# Reading the interface between a nanobody and a DUF493 protein

The starting design is a 123-residue nanobody (VHH) that sits against a DUF493 domain-containing protein from a Bacteroidota bacterium, mainly through CDR2 and CDR3. All the complexes here are models, and every binding outcome is a prediction drawn from them rather than a measurement.

Target sequence: MTKNNGSNGKSNLFKKQGPSQPVDMQGQNLKFPVTFNLKAVMTGTRFDDDNKQDIVSVFMKLDIAYTYLDKKISKNGTYTSFTYKVTLGSKNQMYKMYEELRTIENLKFAL

Starting nanobody: QVQLQESGGGLVQAGGSLRLSCTASGRTLEDYAFGWFRQAPGKEREFVATVLWLVDSTDYADSVKGRFTISRDNAKNTVYLQMNSLKPEDTAVYYCAATRLSPGSRPEEFPYWGQGTQVTVSS

In silico complex, binder last:
Amino acid sequence: MTKNNGSNGKSNLFKKQGPSQPVDMQGQNLKFPVTFNLKAVMTGTRFDDDNKQDIVSVFMKLDIAYTYLDKKISKNGTYTSFTYKVTLGSKNQMYKMYEELRTIENLKFAL
Amino acid sequence: QVQLQESGGGLVQAGGSLRLSCTASGRTLEDYAFGWFRQAPGKEREFVATVLWLVDSTDYADSVKGRFTISRDNAKNTVYLQMNSLKPEDTAVYYCAATRLSPGSRPEEFPYWGQGTQVTVSS
Repeated sequence: MTKNNGSNGKSNLFKKQGPSQPVDMQGQNLKFPVTFNLKAVMTGTRFDDDNKQDIVSVFMKLDIAYTYLDKKISKNGTYTSFTYKVTLGSKNQMYKMYEELRTIENLKFAL
Repeated sequence: QVQLQESGGGLVQAGGSLRLSCTASGRTLEDYAFGWFRQAPGKEREFVATVLWLVDSTDYADSVKGRFTISRDNAKNTVYLQMNSLKPEDTAVYYCAATRLSPGSRPEEFPYWGQGTQVTVSS
């Protein structure tokens, strides 16, 4: 049982079940529509516009509302993170978005 | 696996500052995102801030934006939450959490959690 593990004389523990938090640690209690900042970390030496186009193409394919926010470059220049505010209308749309992002060859991860 | 230990909580006057630390046990944290969450009495746990270890990319809840800063120290395997201009509504147990990143997965789940540290802001 648990809302979180670590606490001051109360309960702890996150399990598959997840507590009732607004952004559930297990993802099963998310309430749609949800808006959050998606971070896509890209590898390689492609131009920013090419990387952005690949990411945006996923949003357009799935009719996902998005706004570009910023980018960050890793210390040695090897990775670039692009941040988009996205709004997802359903759990199915969310799963399809991550499935499509995974097909981008030089994507290291999206979170 | 990663183990997390928070420290730095305490009692502070409104308008004051506090710095929380979260030390992660592990040799390589490049594949992890770290977050701070908080839970006030009688409320659901809420997101406060995150940082991606690899690129130092950060995000904040609107309620703390401009007052709190998340950062990390690679040499000490430590994530910090600098909390400035504290308000009574910031009173909560603060939890450090971590999730391992994988391609194409949205980690709404953070499977690794510290035990929490109490922050109390008096008016």

Numbering runs sequentially along each chain, without an antibody scheme. CDR2 lies on the target's strands, where binder Ser57 and Asp59 meet target Lys39. Binder Leu52 and Leu101 share the target's Phe109 and Leu111, and CDR3 continues toward helical Met94. The framework touches the target's N-terminal region. Each round makes swaps in the running best, initially this design.

## Round 1: G104S + S105T

In CDR3, Gly104 grazes target Arg102, while Ser105 brushes target Tyr98 and Ala110. The pair is predicted to be deleterious. No reliable pose emerges, so neither swap can be singled out.

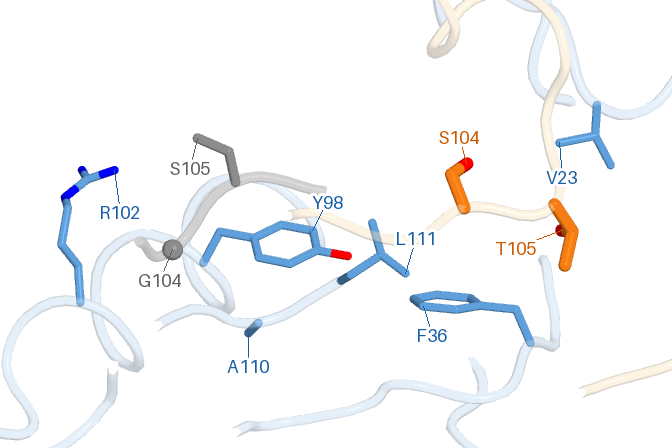
G104S + S105T near target Tyr98, Arg102 and Ala110, with old side chains gray, new ones orange and target residues blue. In every panel, a dashed line is a polar contact in that particular model; a bond that most other predictions lack is treated as absent in the text.

## Round 2: S102L

Ser102, also in CDR3, makes only glancing contact with target Phe109. Leucine here is predicted to destabilize the complex. The model cannot place this variant with confidence; possibly the loop has little room for a larger side chain.

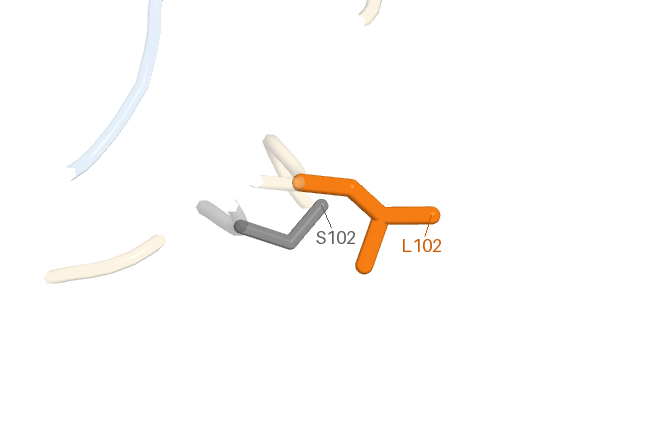
S102L, with no target residue close enough to be drawn.

## Round 3: G104M

This time Gly104, at the edge of target Arg102, changes alone. The swap is predicted to be neutral, and the starting design stays. Methionine likewise only grazes Arg102. In a shifted pose, the backbones of binder Pro103 and Ser105 hydrogen-bond to that arginine, while binder Glu108 leaves target Leu30, so gains and losses may cancel.

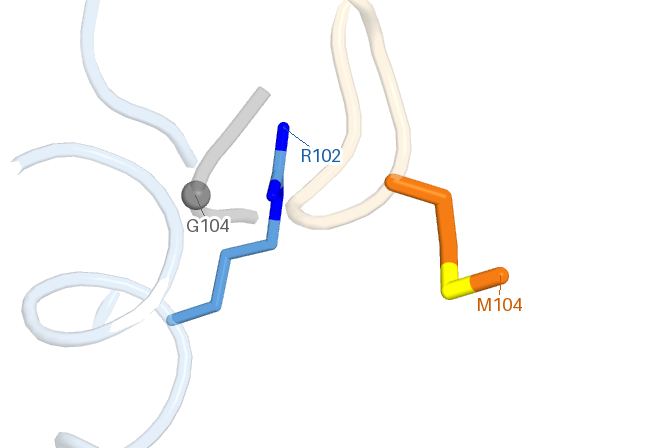
G104M beside target Arg102.

## Round 4: L52Y + S57I + P107K

Leu52 rests against target Lys39, Phe109 and Leu111. Ser57 hydrogen-bonds to Lys39 and touches target Lys72, and Pro107 lies on Leu111. Together the swaps are predicted to be deleterious, and they yield no dependable pose. Crowding at 52, a lost hydrogen bond at 57 or a charge beside Leu111 could each contribute.

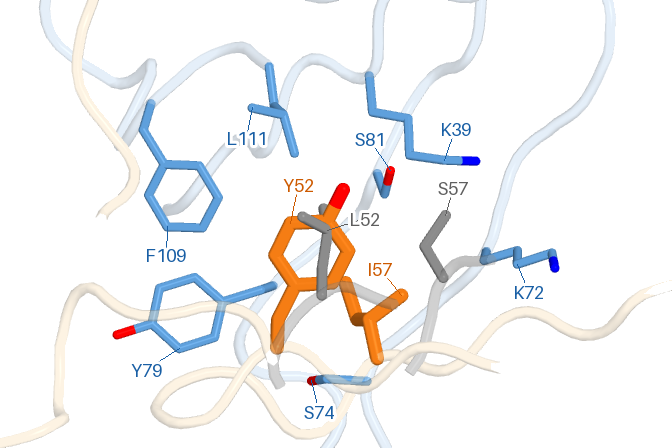
L52Y and S57I among target Lys39, Lys72, Phe109 and Leu111.

## Round 5: F110M

Phe110 in CDR3 just reaches target Met25. The predicted effect is neutral, so the swap is not kept. Methionine settles more fully against Met25, but the pose moves and binder Pro107 comes off target Leu111, perhaps an even trade.

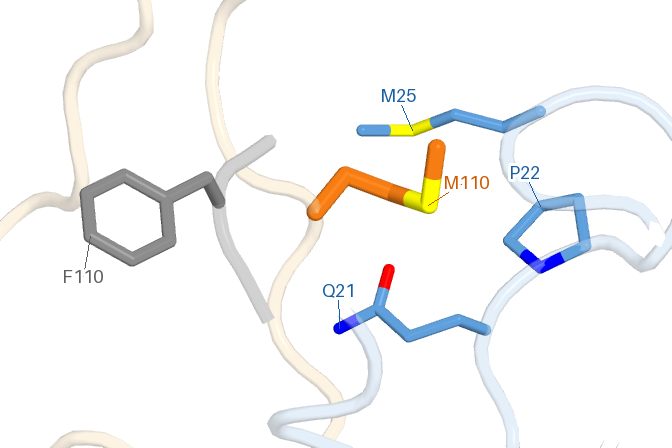
F110M near target Gln21, Pro22 and Met25.

## Round 6: L52I + S57D

Leu52 bridges target Lys39, Phe109 and Leu111, while Ser57 sits by target Lys39 and Lys72, hydrogen-bonding to the former. This pair is predicted to stabilize the complex greatly and becomes the running best.

Ile52 keeps the same partners. Asp57 forms a salt bridge with Lys39 and a hydrogen bond to target Ser81, and as the pose adjusts, the backbone of binder Asp56 bonds to Lys72. A carboxylate between lysines is a plausible source of the gain, though this round cannot separate the swaps.

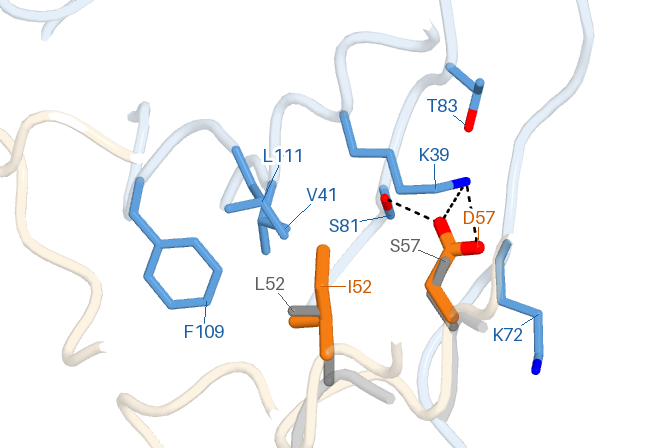
L52I + S57D with target Lys39, Lys72, Ser81, Phe109 and Leu111.

## Round 7: P103V + P107L + E108F

Pro103 skims target Arg102 and Lys108, and Pro107 lies against target Tyr98 and Leu111. Glu108 touches target Met94 and makes a backbone hydrogen bond with Met25. The combination is predicted to be deleterious.

Val103 nestles among target residues including Tyr98, Arg102 and Phe109, but Leu107 hardly reaches Leu111, and Phe108 moves to target Val23 and Asp24. The binder also loses hydrogen bonds from Asp56 to target Lys72 and from Asp59 to target Asn37. Removing both prolines may reshape CDR3 at a cost the new contacts cannot repay.

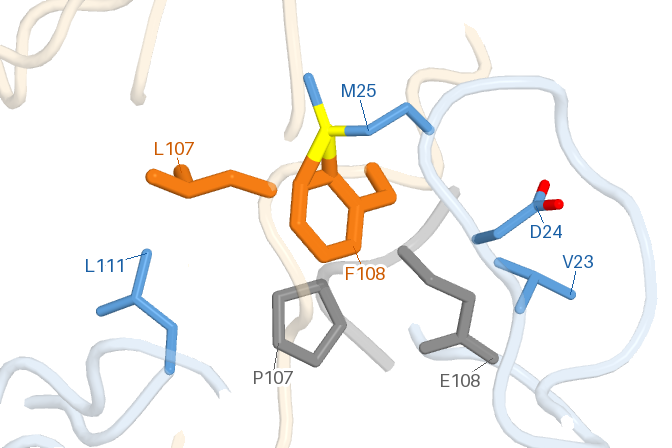
P107L and E108F near target Val23, Asp24, Met25 and Leu111.

## Round 8: I52Y + V55L + P107F

Ile52 contacts target Lys39, Phe109 and Leu111; Val55 meets target Val41, Ser74 and Tyr79; and Pro107 covers target Tyr98 and Leu111. These swaps are predicted to destabilize the complex.

The nanobody adopts a different pose. Tyr52 retains only Leu111, Leu55 touches target Val41 and Ser81, and Phe107 finds target Leu30, Phe36 and Met94. The added bulk probably does not fit the earlier arrangement.

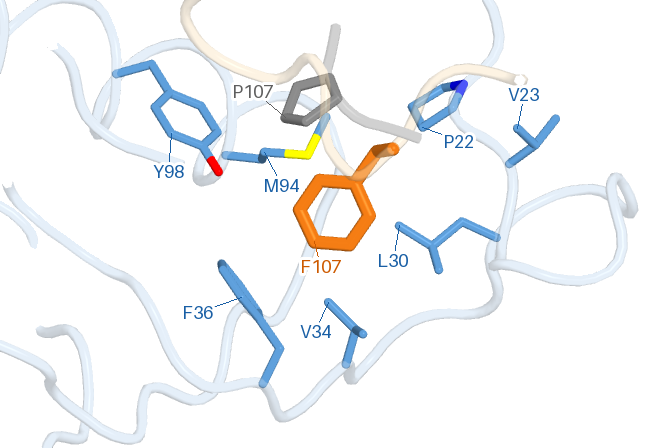
P107F among target Val23, Leu30, Phe36 and Met94.

## Round 9: I52T + L101E

Ile52 and Leu101 both press on target Phe109 and Leu111, with Ile52 also touching Lys39. The prediction is strongly deleterious, with no trustworthy pose. Both swaps bring polar groups to a hydrophobic patch, where shedding their water would likely be costly.

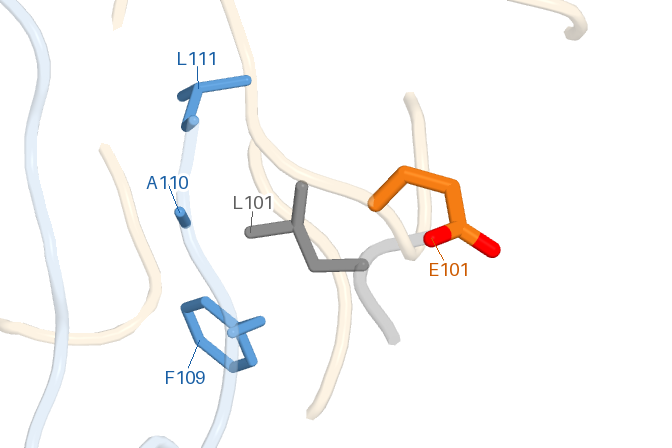
L101E beside target Phe109, Ala110 and Leu111.

## Round 10: L101T + S105Y

Leu101 covers target Phe109 and Leu111, whereas Ser105 has no consistent partner. The pair is predicted to destabilize the complex severely.

Thr101 only brushes target Lys108 and Phe109, and Tyr105 merely grazes target Tyr98. Binder Arg106 and Pro107 also slip off the target's helix. Lost hydrophobic cover at 101 would fit both this round and the previous one, although neither isolates it.

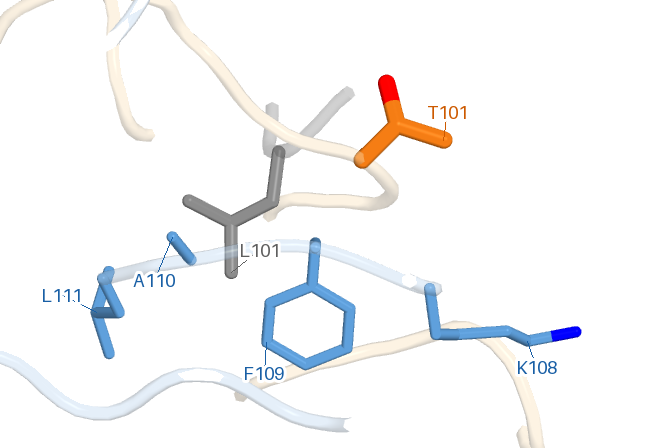
L101T with target Lys108, Phe109, Ala110 and Leu111.

## Round 11: R106I + E108L + E109N

Arg106 lies against target Tyr95 and hydrogen-bonds to it. Glu108 meets target Met94 and the Met25 backbone, and Glu109 rests on target Pro22. The trio is predicted to be beneficial and is carried forward.

Ile106 now contacts target Tyr95 and Tyr98, Leu108 tucks against target Phe36, Met94 and Tyr98, and Asn109 skims target Val23 and Asp24. Binder Ala33 also reaches target Leu111. Aliphatic side chains probably suit this largely nonpolar face better than charged ones, but the credit belongs to the set.

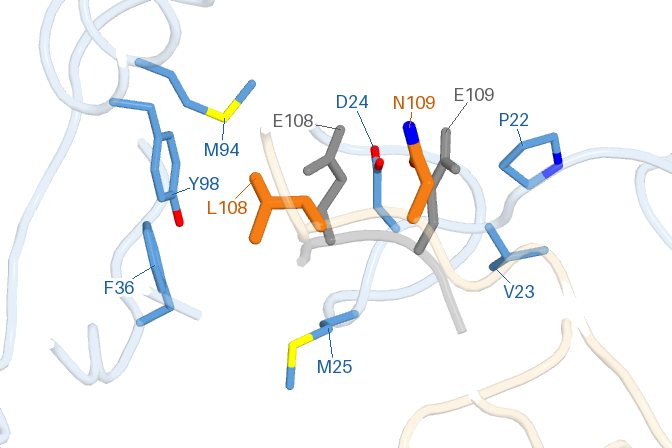
E108L and E109N near target Pro22, Asp24, Phe36, Met94 and Tyr98.

## Round 12: V55Y

Val55 in CDR2 fits among target Val41, Ser74 and Tyr79. Tyrosine is predicted to be highly deleterious, and the model finds no convincing pose. The site may be too tight for a ring, consistent with the result when the larger leucine appeared here in round 8.

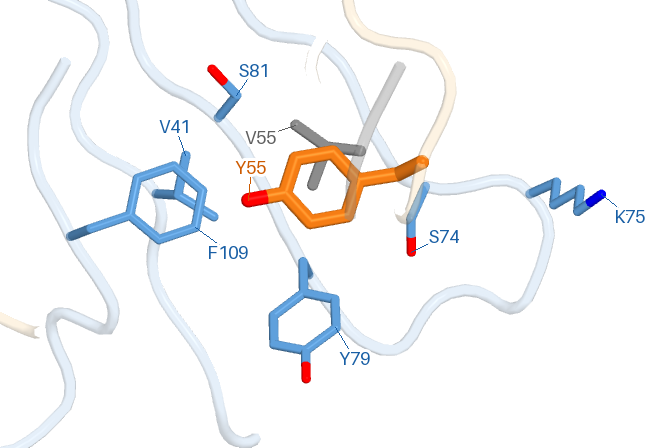
V55Y among target Val41, Ser74, Tyr79 and Ser81.

## Round 13: L54I

Leu54 in CDR2 touches target Tyr79, Lys108 and Phe109. The swap is predicted to be neutral and is set aside. Isoleucine keeps only Tyr79, but a shift lets binder Asp31 form a salt bridge with Lys108 and brings binder Val55 onto target Ser81, which may compensate.

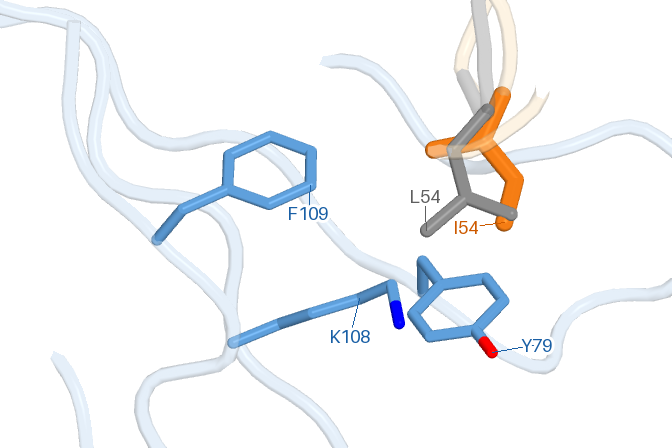
L54I beside target Tyr79, Lys108 and Phe109.

## Round 14: D57N

Asp57 makes a salt bridge with target Lys39, hydrogen-bonds to Ser81 and lies against Lys72. Its amide counterpart is predicted to destabilize the complex sharply.

Asn57 still hydrogen-bonds to Lys39 and Ser81, but the salt bridge and the Lys72 contact are gone. Since the side chains are nearly the same shape, negative charge is very likely what matters here, which also supports a role for S57D in round 6.

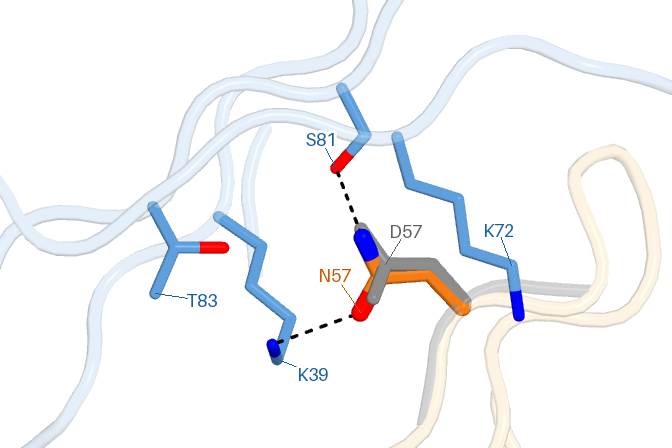
D57N with target Lys39, Lys72, Ser81 and Thr83.

## Round 15: T99I

Thr99, near the base of CDR3, has no lasting contact with the target. Isoleucine is predicted to be beneficial and joins the running best.

It has no steady partner either, so its own contacts do not explain the gain. The pose shifts, binder Asp31 and Pro103 engage target Lys108, and binder Val55 meets target Ser81. The effect may be indirect, through how the loops are supported.

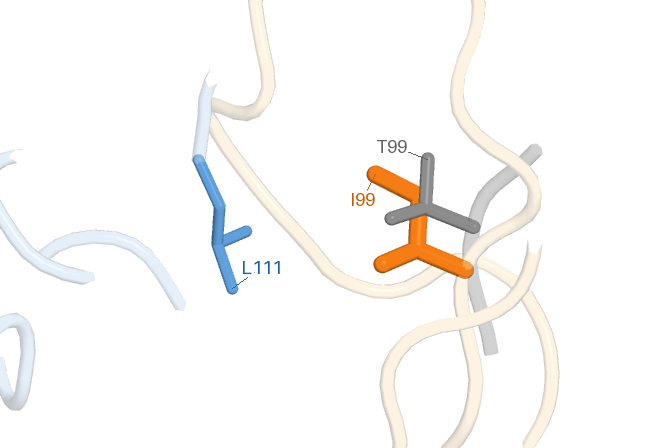
T99I with target Leu111.

## Round 16: S102E

Ser102 lightly touches target Lys108 and Phe109. Glutamate is predicted to be deleterious. It grazes the same residues without forming a salt bridge, and binder Ala33 loses target Leu111. With leucine also disfavored here, small size may matter more than polarity.

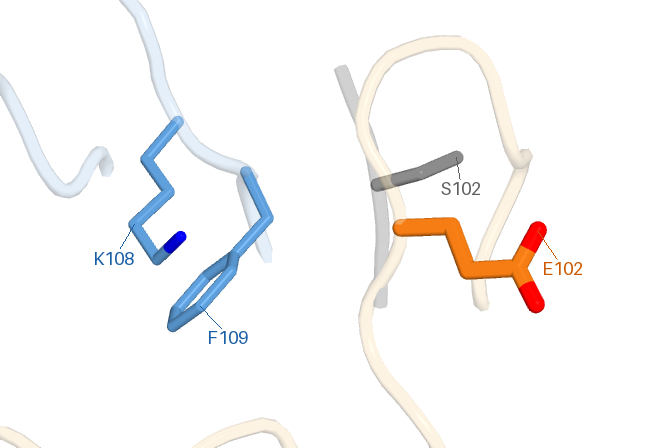
S102E near target Lys108 and Phe109.

## Round 17: L54I

The swap from round 13 returns in a binder that now carries Ile99, with Leu54 again against target Tyr79, Lys108 and Phe109. Here it is predicted to stabilize the complex, and it is kept.

Ile54 again touches only Tyr79, but binder Glu30 gains a hydrogen bond to that tyrosine. Ile99 is the only sequence difference between the two tests, suggesting that the value of this swap depends on how the neighboring loops sit.

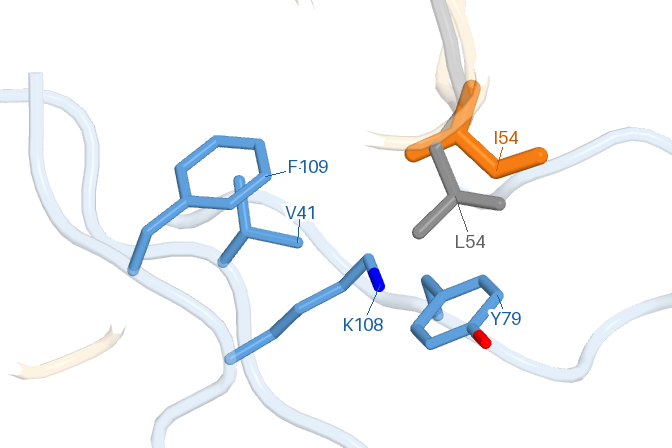
L54I with target Val41, Tyr79, Lys108 and Phe109.

## Round 18: F110L

Phe110 now rests on target Met25. Leucine is predicted to be markedly deleterious and holds no steady target contact. As the pose shifts, binder Glu30 loses its bonds to target Tyr79 and Lys108, and binder Ala33 leaves target Leu111. Methionine was tolerated in an earlier background, so reach may matter more than aromaticity.

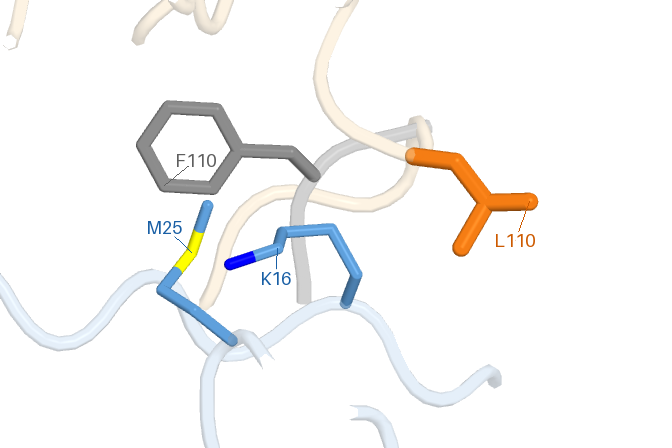
F110L near target Lys16 and Met25.

## What this target wants from a binder

The overall best is the round 17 design, carrying L52I + L54I + S57D + T99I + R106I + E108L + E109N. Its modeled interface is confident, and it is predicted to be far more favorable than the start.

Final nanobody: QVQLQESGGGLVQAGGSLRLSCTASGRTLEDYAFGWFRQAPGKEREFVATVIWIVDDTDYADSVKGRFTISRDNAKNTVYLQMNSLKPEDTAVYYCAAIRLSPGSIPLNFPYWGQGTQVTVSS

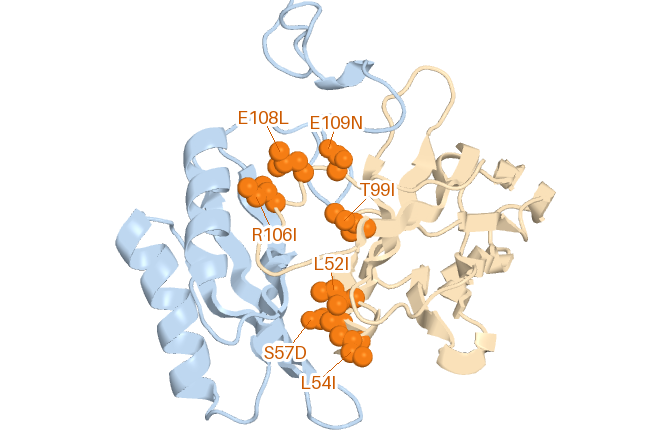
The whole final complex, with the target pale blue, the binder pale orange and side chains that differ from the start as orange spheres.

The predictions favor acidic side chains facing the target's lysines. Binder Asp57 and Asp59 pair with target Lys39, while binder Glu30 and Asp31 pair with target Lys108. The evidence is clearest at 57, where even asparagine is a poor substitute.

They also favor medium-sized nonpolar side chains on the hydrophobic surfaces. Binder Ile52 and Leu101 cover target Phe109 and Leu111, and binder Ile54 and Val55 meet target Tyr79. Binder Ile106, Pro107 and Leu108 line the target's helix at Met94, Tyr95 and Tyr98. Position 110 seems to need enough length to reach target Met25, and isoleucine at 99 appears to help indirectly.

The models argue against tyrosine at binder position 55, enlarging Ser102 and shortening Phe110 to leucine. Polar residues at 101, tyrosine or threonine at 52 and replacements for Pro107 also look best avoided, although these were tested only alongside other swaps.